A phenylalanine on a loop of the target, a DUF22 domain-containing protein from Methanococcus voltae, offers its ring to a binder beside a patch of nonpolar strand residues. Our binder is a helical minibinder of 90 residues. All structures here are computed, and every shift in binding comes from prediction, not experiment.

Target: MFRIIGKIKKIEGELSDKNIKDANLHFELTGNKVLLLADEDITVKKGDIKEIKVEKIALEPRSVIVKSAYKLNKYGSVISVGEEIPVPFESQRDIDRVIFLATIDGEIKKGDLVGGLVLLKAEQE

Starting binder: GDDDDDDGDDKENRGIIKLAKALIALLIFKGIELEENGENASIELLIQIKSIIKALRYIYPYIAKYKKFQKIFKLIAEDRFKDAIEVLKQ

Predicted structure:
């Protein structure tokens, strides 16, 4: 399980002293890392922006996502998941496709890792 | 005092408020990283920043009523990140 806490603490320590270096800003944010796995074979060419089917991820009510900062696929990066139209925060939704930007030519096979998300859920009482 | 609309006292929204504070802090930190990197910023950084903004849009209706968050968002829109962090620390 990948936690965002370590990244936030590192960023906190790397902030500029002219703005935030002396700021003792500390917070905990625990998220569930979820892998985006291709659910089809697809050929990409450099510069392609393509929709790729991925294995379904159920997003629980009261959840939001943050994209991983790491490049997780040799051929490109996932630039969007889910729909642009907001679904209510309290609603469940499924992620079953992504928009992928190819940076080199290649083939993505079913089961290949294409990206990653951190799922963040608002705590309830 | 500094607690006339203290978001820490609203236990019905404590989870959302905590999430909002963390996402705002992350947005500010990543925004500063983007400015420092300039033309060398990776596309992954840009994508991550966009995703944080989208996450904040989902929770904005629940936090827009708090003066503290209103101040923070105004300061961020004016690129006053240092001031926004000082408000966030309160």
């Amino acid at each position: 399980m990948f936690r965002i806490i370590g990244k936030i603490k590192k960023i906190e320590g790397e902030l500029s002293d002219k703005n935030i270096k002396d700021a003792n800003l500390h917070f905990e944010l625990t998220g569930n890392k979820v892998l985006l796995l291709a659910d089809e074979d697809i050929t990409v060419k450099k510069g392609d922006i393509k929709e790729i089917k991925v294995e379904k991820i159920a997003l629980e009510p009261r959840s939001v996502i943050v994209k991983s900062a790491y490049k997780l696929n040799k051929y490109g990066s996932v630039i969007s998941v889910g729909e642009e139209i907001p679904v209510p925060f309290e609603s469940q939704r499924d992620i079953d496709r992504v928009i992928f930007l190819a940076t080199i030519d290649g083939e993505i096979k079913k089961g290949d890792l294409v990206g990653g998300l951190v799922l963040l859920k608002a705590e309830q009482e | 005092g500094d607690d006339d609309d203290d978001d820490g006292d609203d236990k019905e929204n404590r989870g959302i408020i905590k999430l909002a504070k963390a996402l705002i802090a992350l947005l500010i930190f990543k925004g500063i990283e983007l400015e420092e990197n300039g033309e060398n910023a990776s596309i992954e950084l840009l994508i991550q920043i966009k995703s944080i903004i989208k996450a904040l849009r989902y929770i904005y209706p629940y936090i827009a009523k708090y003066k503290k968050f209103q101040k923070i968002f105004k300061l961020i829109a004016e690129d006053r990140f240092k001031d926004a962090i000082e408000v966030l620390k309160q």

At the start, binder I16, I59 and Y62 gather around that phenylalanine, target F89. The binder's first helix also covers target V64, L120 and A122, while its second runs along target V66, K67 and A69. Each step makes a few swaps in the working design, the best so far, and is compared with it.

Step 1 makes L19W, I47S and L88Y, and is predicted to bind far worse. No reliable pose emerges. Binder L19 had rested on target V64, L120 and A122, and I47 on target K67 and I79. Tryptophan may crowd the first site and serine underfill the second, while the change at binder 88 may disturb packing on target L25.

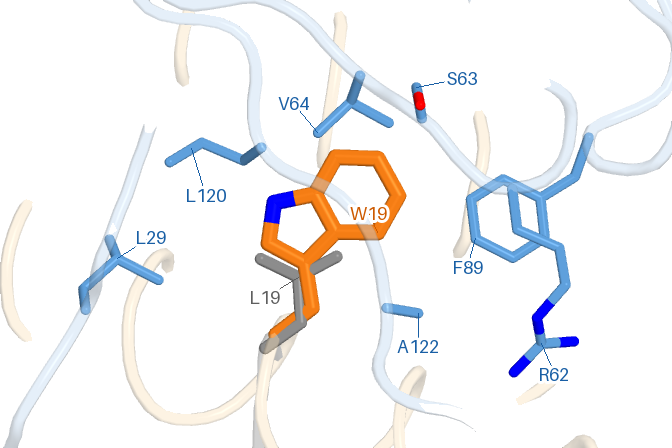
L19W overlaid on the earlier pose near target V64, L120 and A122, with the old side chain gray, the new orange and target residues blue. The close-ups each come from a single predicted structure, whose polar contacts are dashed; a bond that most other predictions lack is treated as absent in the text.

Step 2, with K30F, K54L and K82Y, ranks lower. None of the new side chains finds lasting contact, so the binder trades soluble lysines for greasier groups with little return. Elsewhere, binder L26 reaches target F27 and binder F29 leaves target I11.

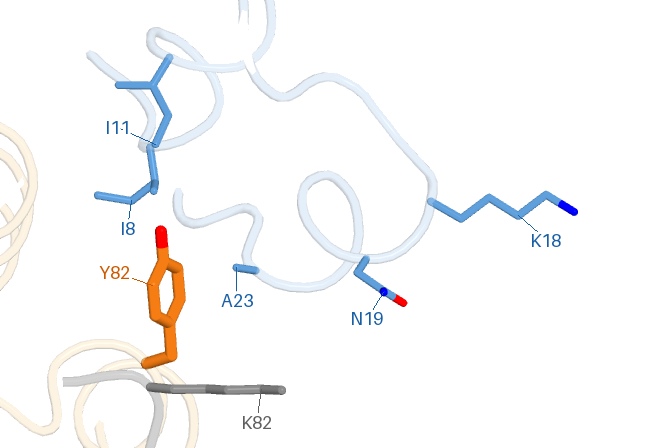
K82Y with target I8, I11 and K18.

Step 3 brings E44D and Y58Q, a pair predicted to be beneficial, and both enter the working design. In a shifted pose, the shorter D44 keeps the hydrogen bond to target S77 and the packing on target A69 and K71, and adds target Y70. Binder Q58 gives up tyrosine's packing and hydrogen bond with target R93, so that link appears dispensable. Neither swap can be credited alone.

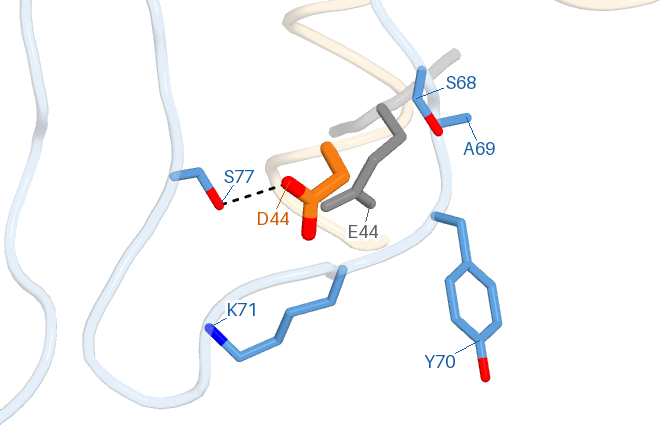
E44D with target Y70, K71 and S77.

In step 4, L19Q and K30H are expected to hurt badly. Binder Q19 hydrogen-bonds to the backbone of target R62 and L120, but loses leucine's packing on L120 as the pose moves. Binder 30 makes no lasting contact either way. The likely lesson is that new hydrogen bonds need not repay the cost of putting an amide on a nonpolar patch.

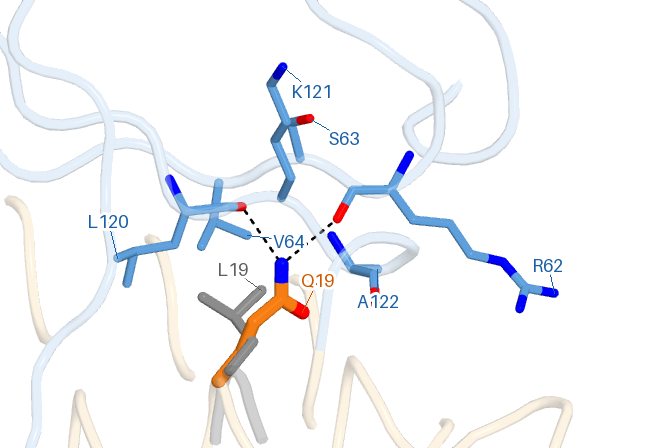
L19Q near target R62, V64 and L120, with the old binder overlaid on the new pose.

Step 5 combines L23Q, D44E and K89R and is much less likely to bind, by the model, which finds no dependable pose. Glutamate at binder 44 was workable at the start, and binder K89 had no regular partner. Suspicion therefore falls on losing the nonpolar L23, which grazed target V64, V66 and L120.

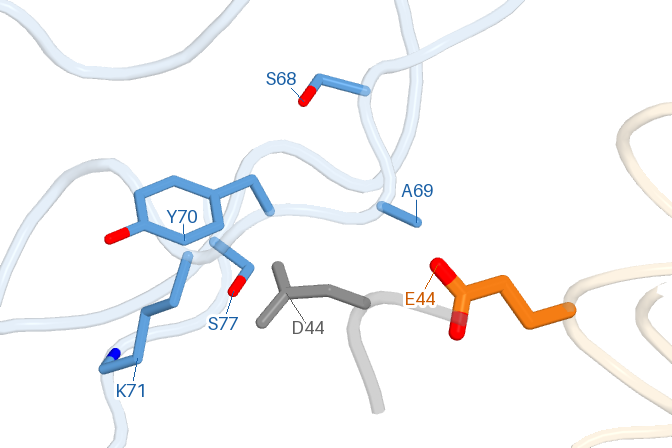
D44E overlaid on the earlier pose near target Y70, K71 and S77.

I32L and Y62Q, in step 6, are predicted to be strongly deleterious. The complex has no trustworthy arrangement. Binder I32 had no consistent contact, whereas Y62 lay against target F89 and E90. Glutamine cannot supply a flat aromatic face, which plausibly explains the loss.

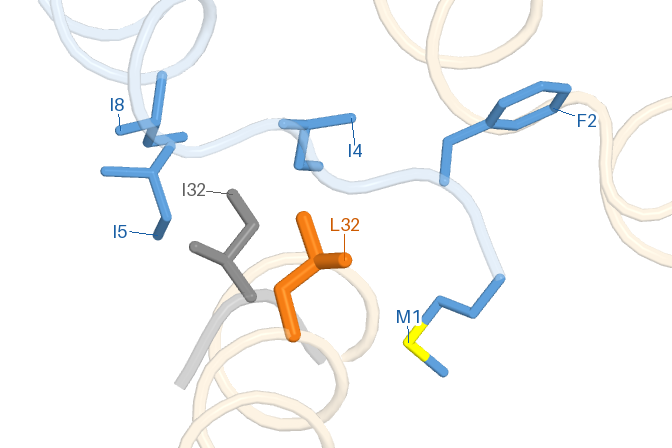
I32L overlaid on the earlier pose near target F2, I5 and I8.

Step 7 tries L23Y and A25E, and ranks far lower. Again the pose is uncertain. Tyrosine may be too large where binder L23 brushed target V64 and L120, and glutamate adds charge at binder 25, which had no stable contact. Either could be responsible.

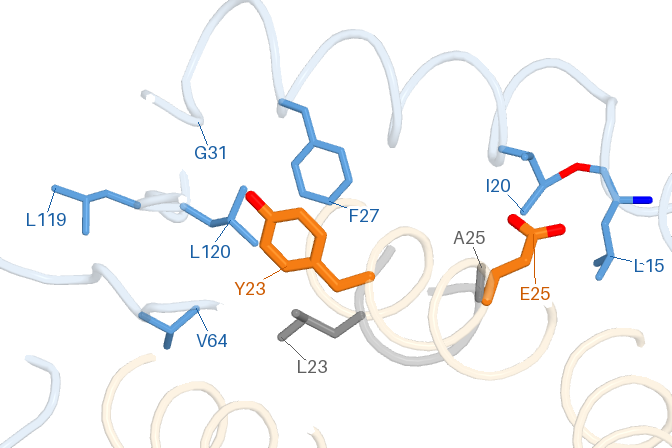
L23Y and A25E overlaid on the earlier pose near target F27, V64 and L120.

Step 8 makes E36D and I47V, predicted to be neutral, and neither is kept. Binder V47 still packs on target K67 and I79, so a smaller branched side chain seems sufficient. Binder D36 sits near the like charge of target E12 without an evident net penalty.

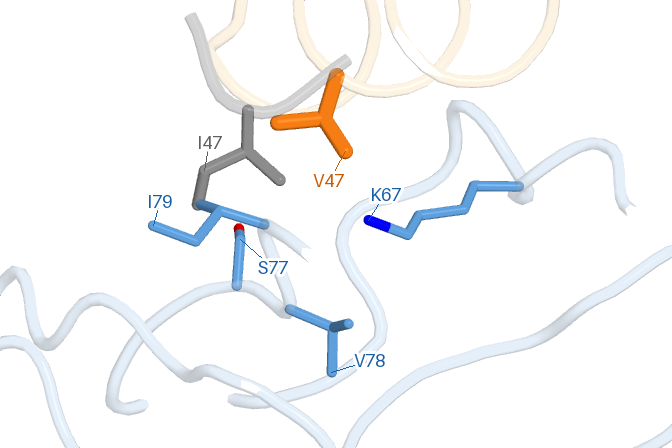
I47V with target K67 and I79.

With I16V, Q48H and A64G, step 9 is predicted to bind better and becomes the working design. The pose adjusts. Binder V16 keeps target F89 but releases R62, while binder H48 keeps the hydrogen bond to the backbone of target K67 and the packing on A69. Binder G64, in a loop, has no lasting contact. These contacts do not explain the gain.

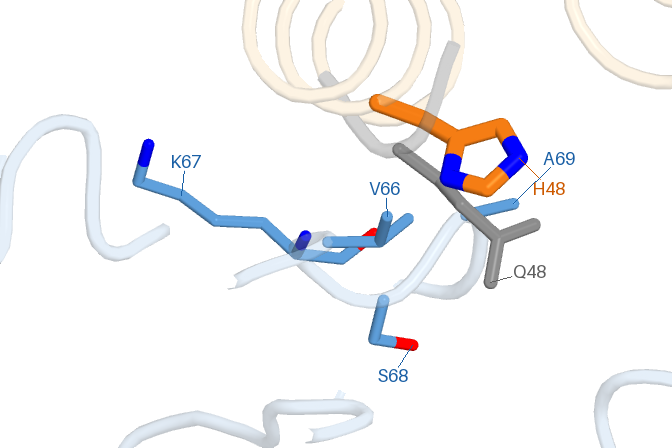
Q48H with target V66, K67 and A69.

Step 10, F29L with H48Q, ranks about level and is set aside. Binder 29 moves from target I8 and E12 to target L25. Binder Q48 makes the same backbone hydrogen bond as histidine, suggesting that the bond matters more than which residue makes it.

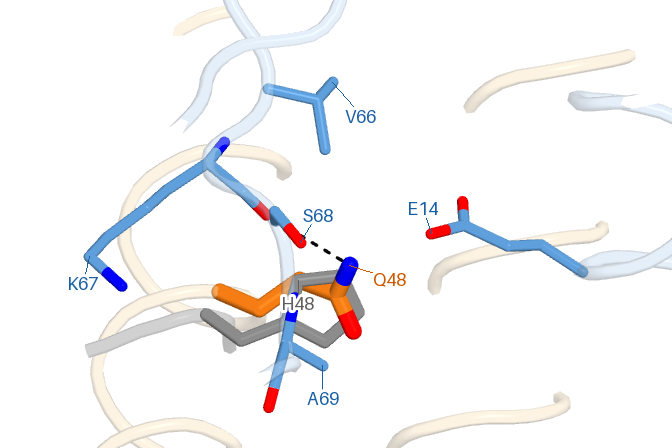
H48Q with target V66, K67 and A69.

In step 11, K30R and K54N are expected to make little difference and are not adopted. Binder R30 only skims the target. Binder N54 still packs on target E83 but loses lysine's salt bridge to target E84, perhaps because an exposed ion pair contributes little in water.

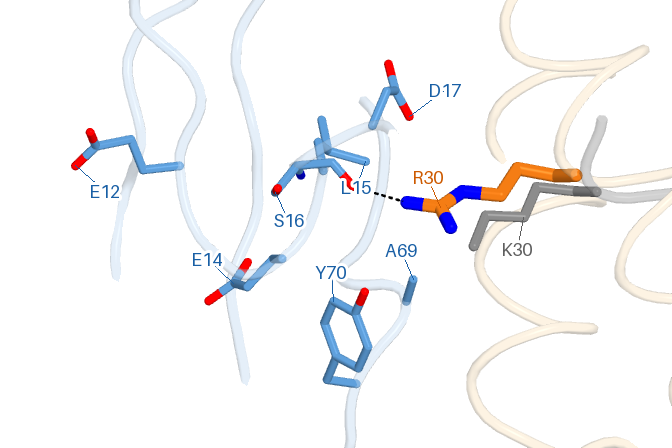
R30 from the K30R swap with target E14, L15 and Y70.

Step 12 pairs L19D with E36K and is predicted to bind much worse. No convincing pose remains. Binder 36 had no regular partner, but aspartate at 19 would put a charge against target V64, L120 and A122. Burying a carboxylate there means stripping away its water, a likely cause.

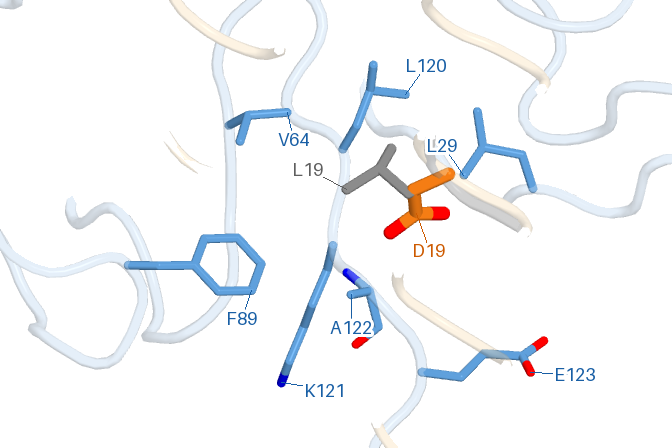
L19D overlaid on the earlier pose near target V64, L120 and A122.

I43L and D79K, in step 13, are expected to help, and both join the working design. Binder L43 lightly touches target S77 and L101, as isoleucine did, and now also T103. Binder K79 has no persistent contact. The pose shifts, but such small contact changes leave the gain unexplained.

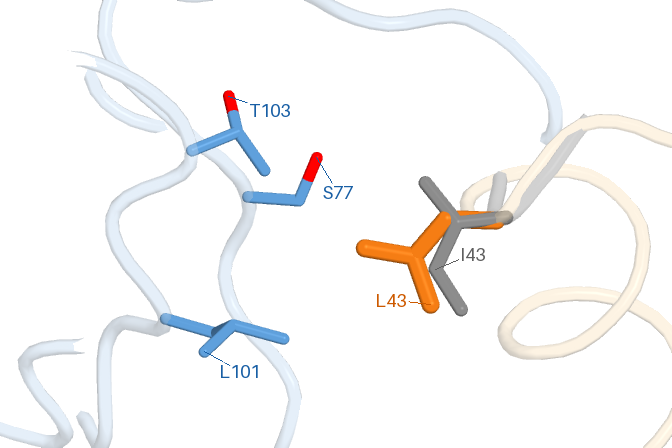
I43L with target S77, L101 and T103.

Step 14 makes N40K and F81Y, and the model finds it about as likely to bind, so neither stays. Neither position holds a contact before or after, which fits the tolerance.

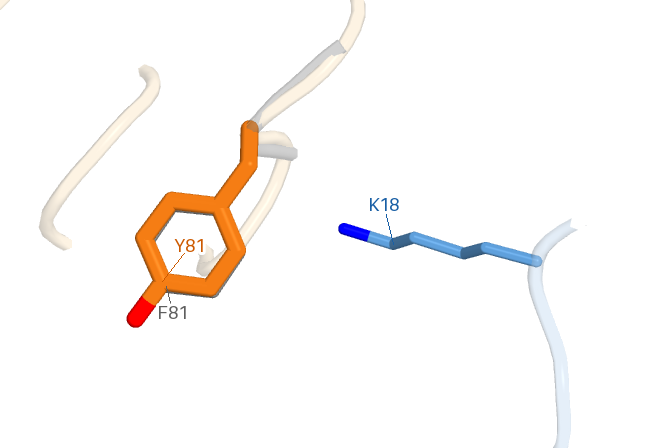
F81Y near target K18, with the old binder overlaid on the new pose.

Step 15, with L26Q, E36K and R57A, is predicted to be neutral and is passed over. Binder 26 loses only a faint touch on target I11, and the other two remain without partners. Tolerance of E36K here points further to L19D as the trouble in step 12.

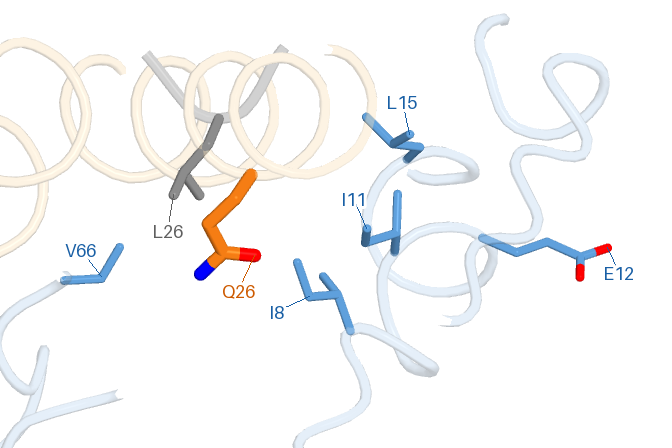
L26Q with target I8, I11 and L15.

F81Y and I85L leave step 16 ranked much the same, and the working design stands. Binder 85 trades target I8 for E12 as the pose moves, and Y81 again finds no partner. This edge of the interface seems to accept different arrangements.

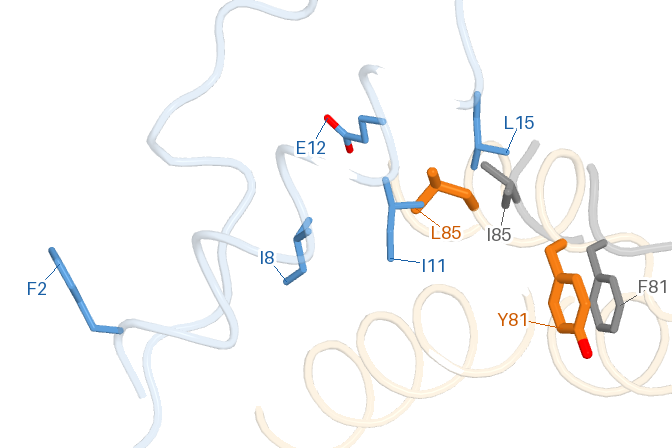
I85L and F81Y with target I8, I11 and E12.

Step 17 introduces A25L and A55Q, predicted to be severely deleterious. Binder L25 gains packing on target L25 and F27, and binder Q55 keeps target V64 while hydrogen-bonding to the backbone of I65. Yet binder D44 loses target Y70 and K71, and binder H48 loses S68. The added bulk may pry the second helix from its seat, so new contacts need not mean a better fit.

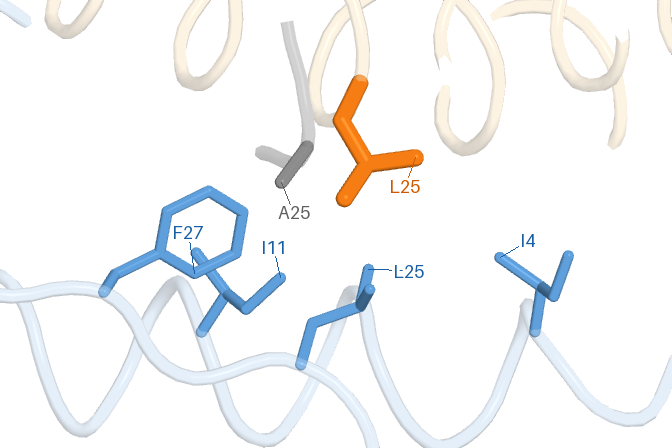
A25L with target L25 and F27.

The best design comes from step 13 and carries I16V, I43L, E44D, Q48H, Y58Q, A64G and D79K. It is predicted to bind far better than the start, with a confidently modelled interface.

Final binder: GDDDDDDGDDKENRGVIKLAKALIALLIFKGIELEENGENASLDLLIHIKSIIKALRQIYPYIGKYKKFQKIFKLIAEKRFKDAIEVLKQ

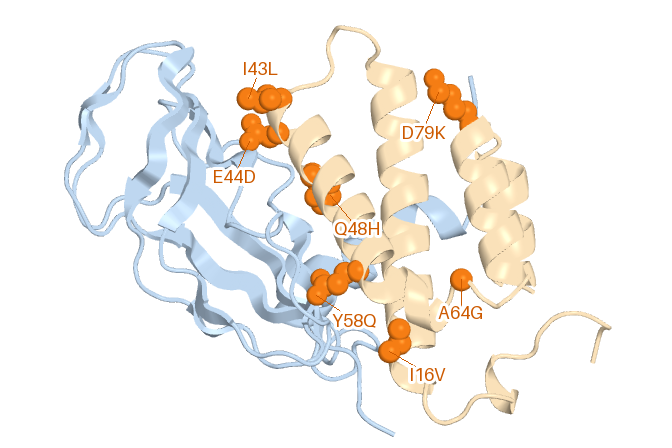
The final complex, with the target pale blue, the binder pale orange and side chains changed from the start as orange spheres.

For this target, the predictions favor a close nonpolar fit. Target F89 is met by binder V16, I59 and the ring of Y62, and the target patch of V64, V66, L120 and A122 by binder L19, I52 and a small A55, with L23 nearby. Binder 47 suits isoleucine or valine against target K67 and I79. Polar side chains belong where they have partners: binder S51 and histidine or glutamine at 48 for the backbone of target K67, and D44 for target S77.

Although the swaps were never tested singly, the predictions argue against bulky, polar or charged replacements at binder 19, glutamine or tyrosine at 23, removing the ring at 62, and enlarging 25 and 55 together. They favor keeping this central fit intact over adding contacts around it.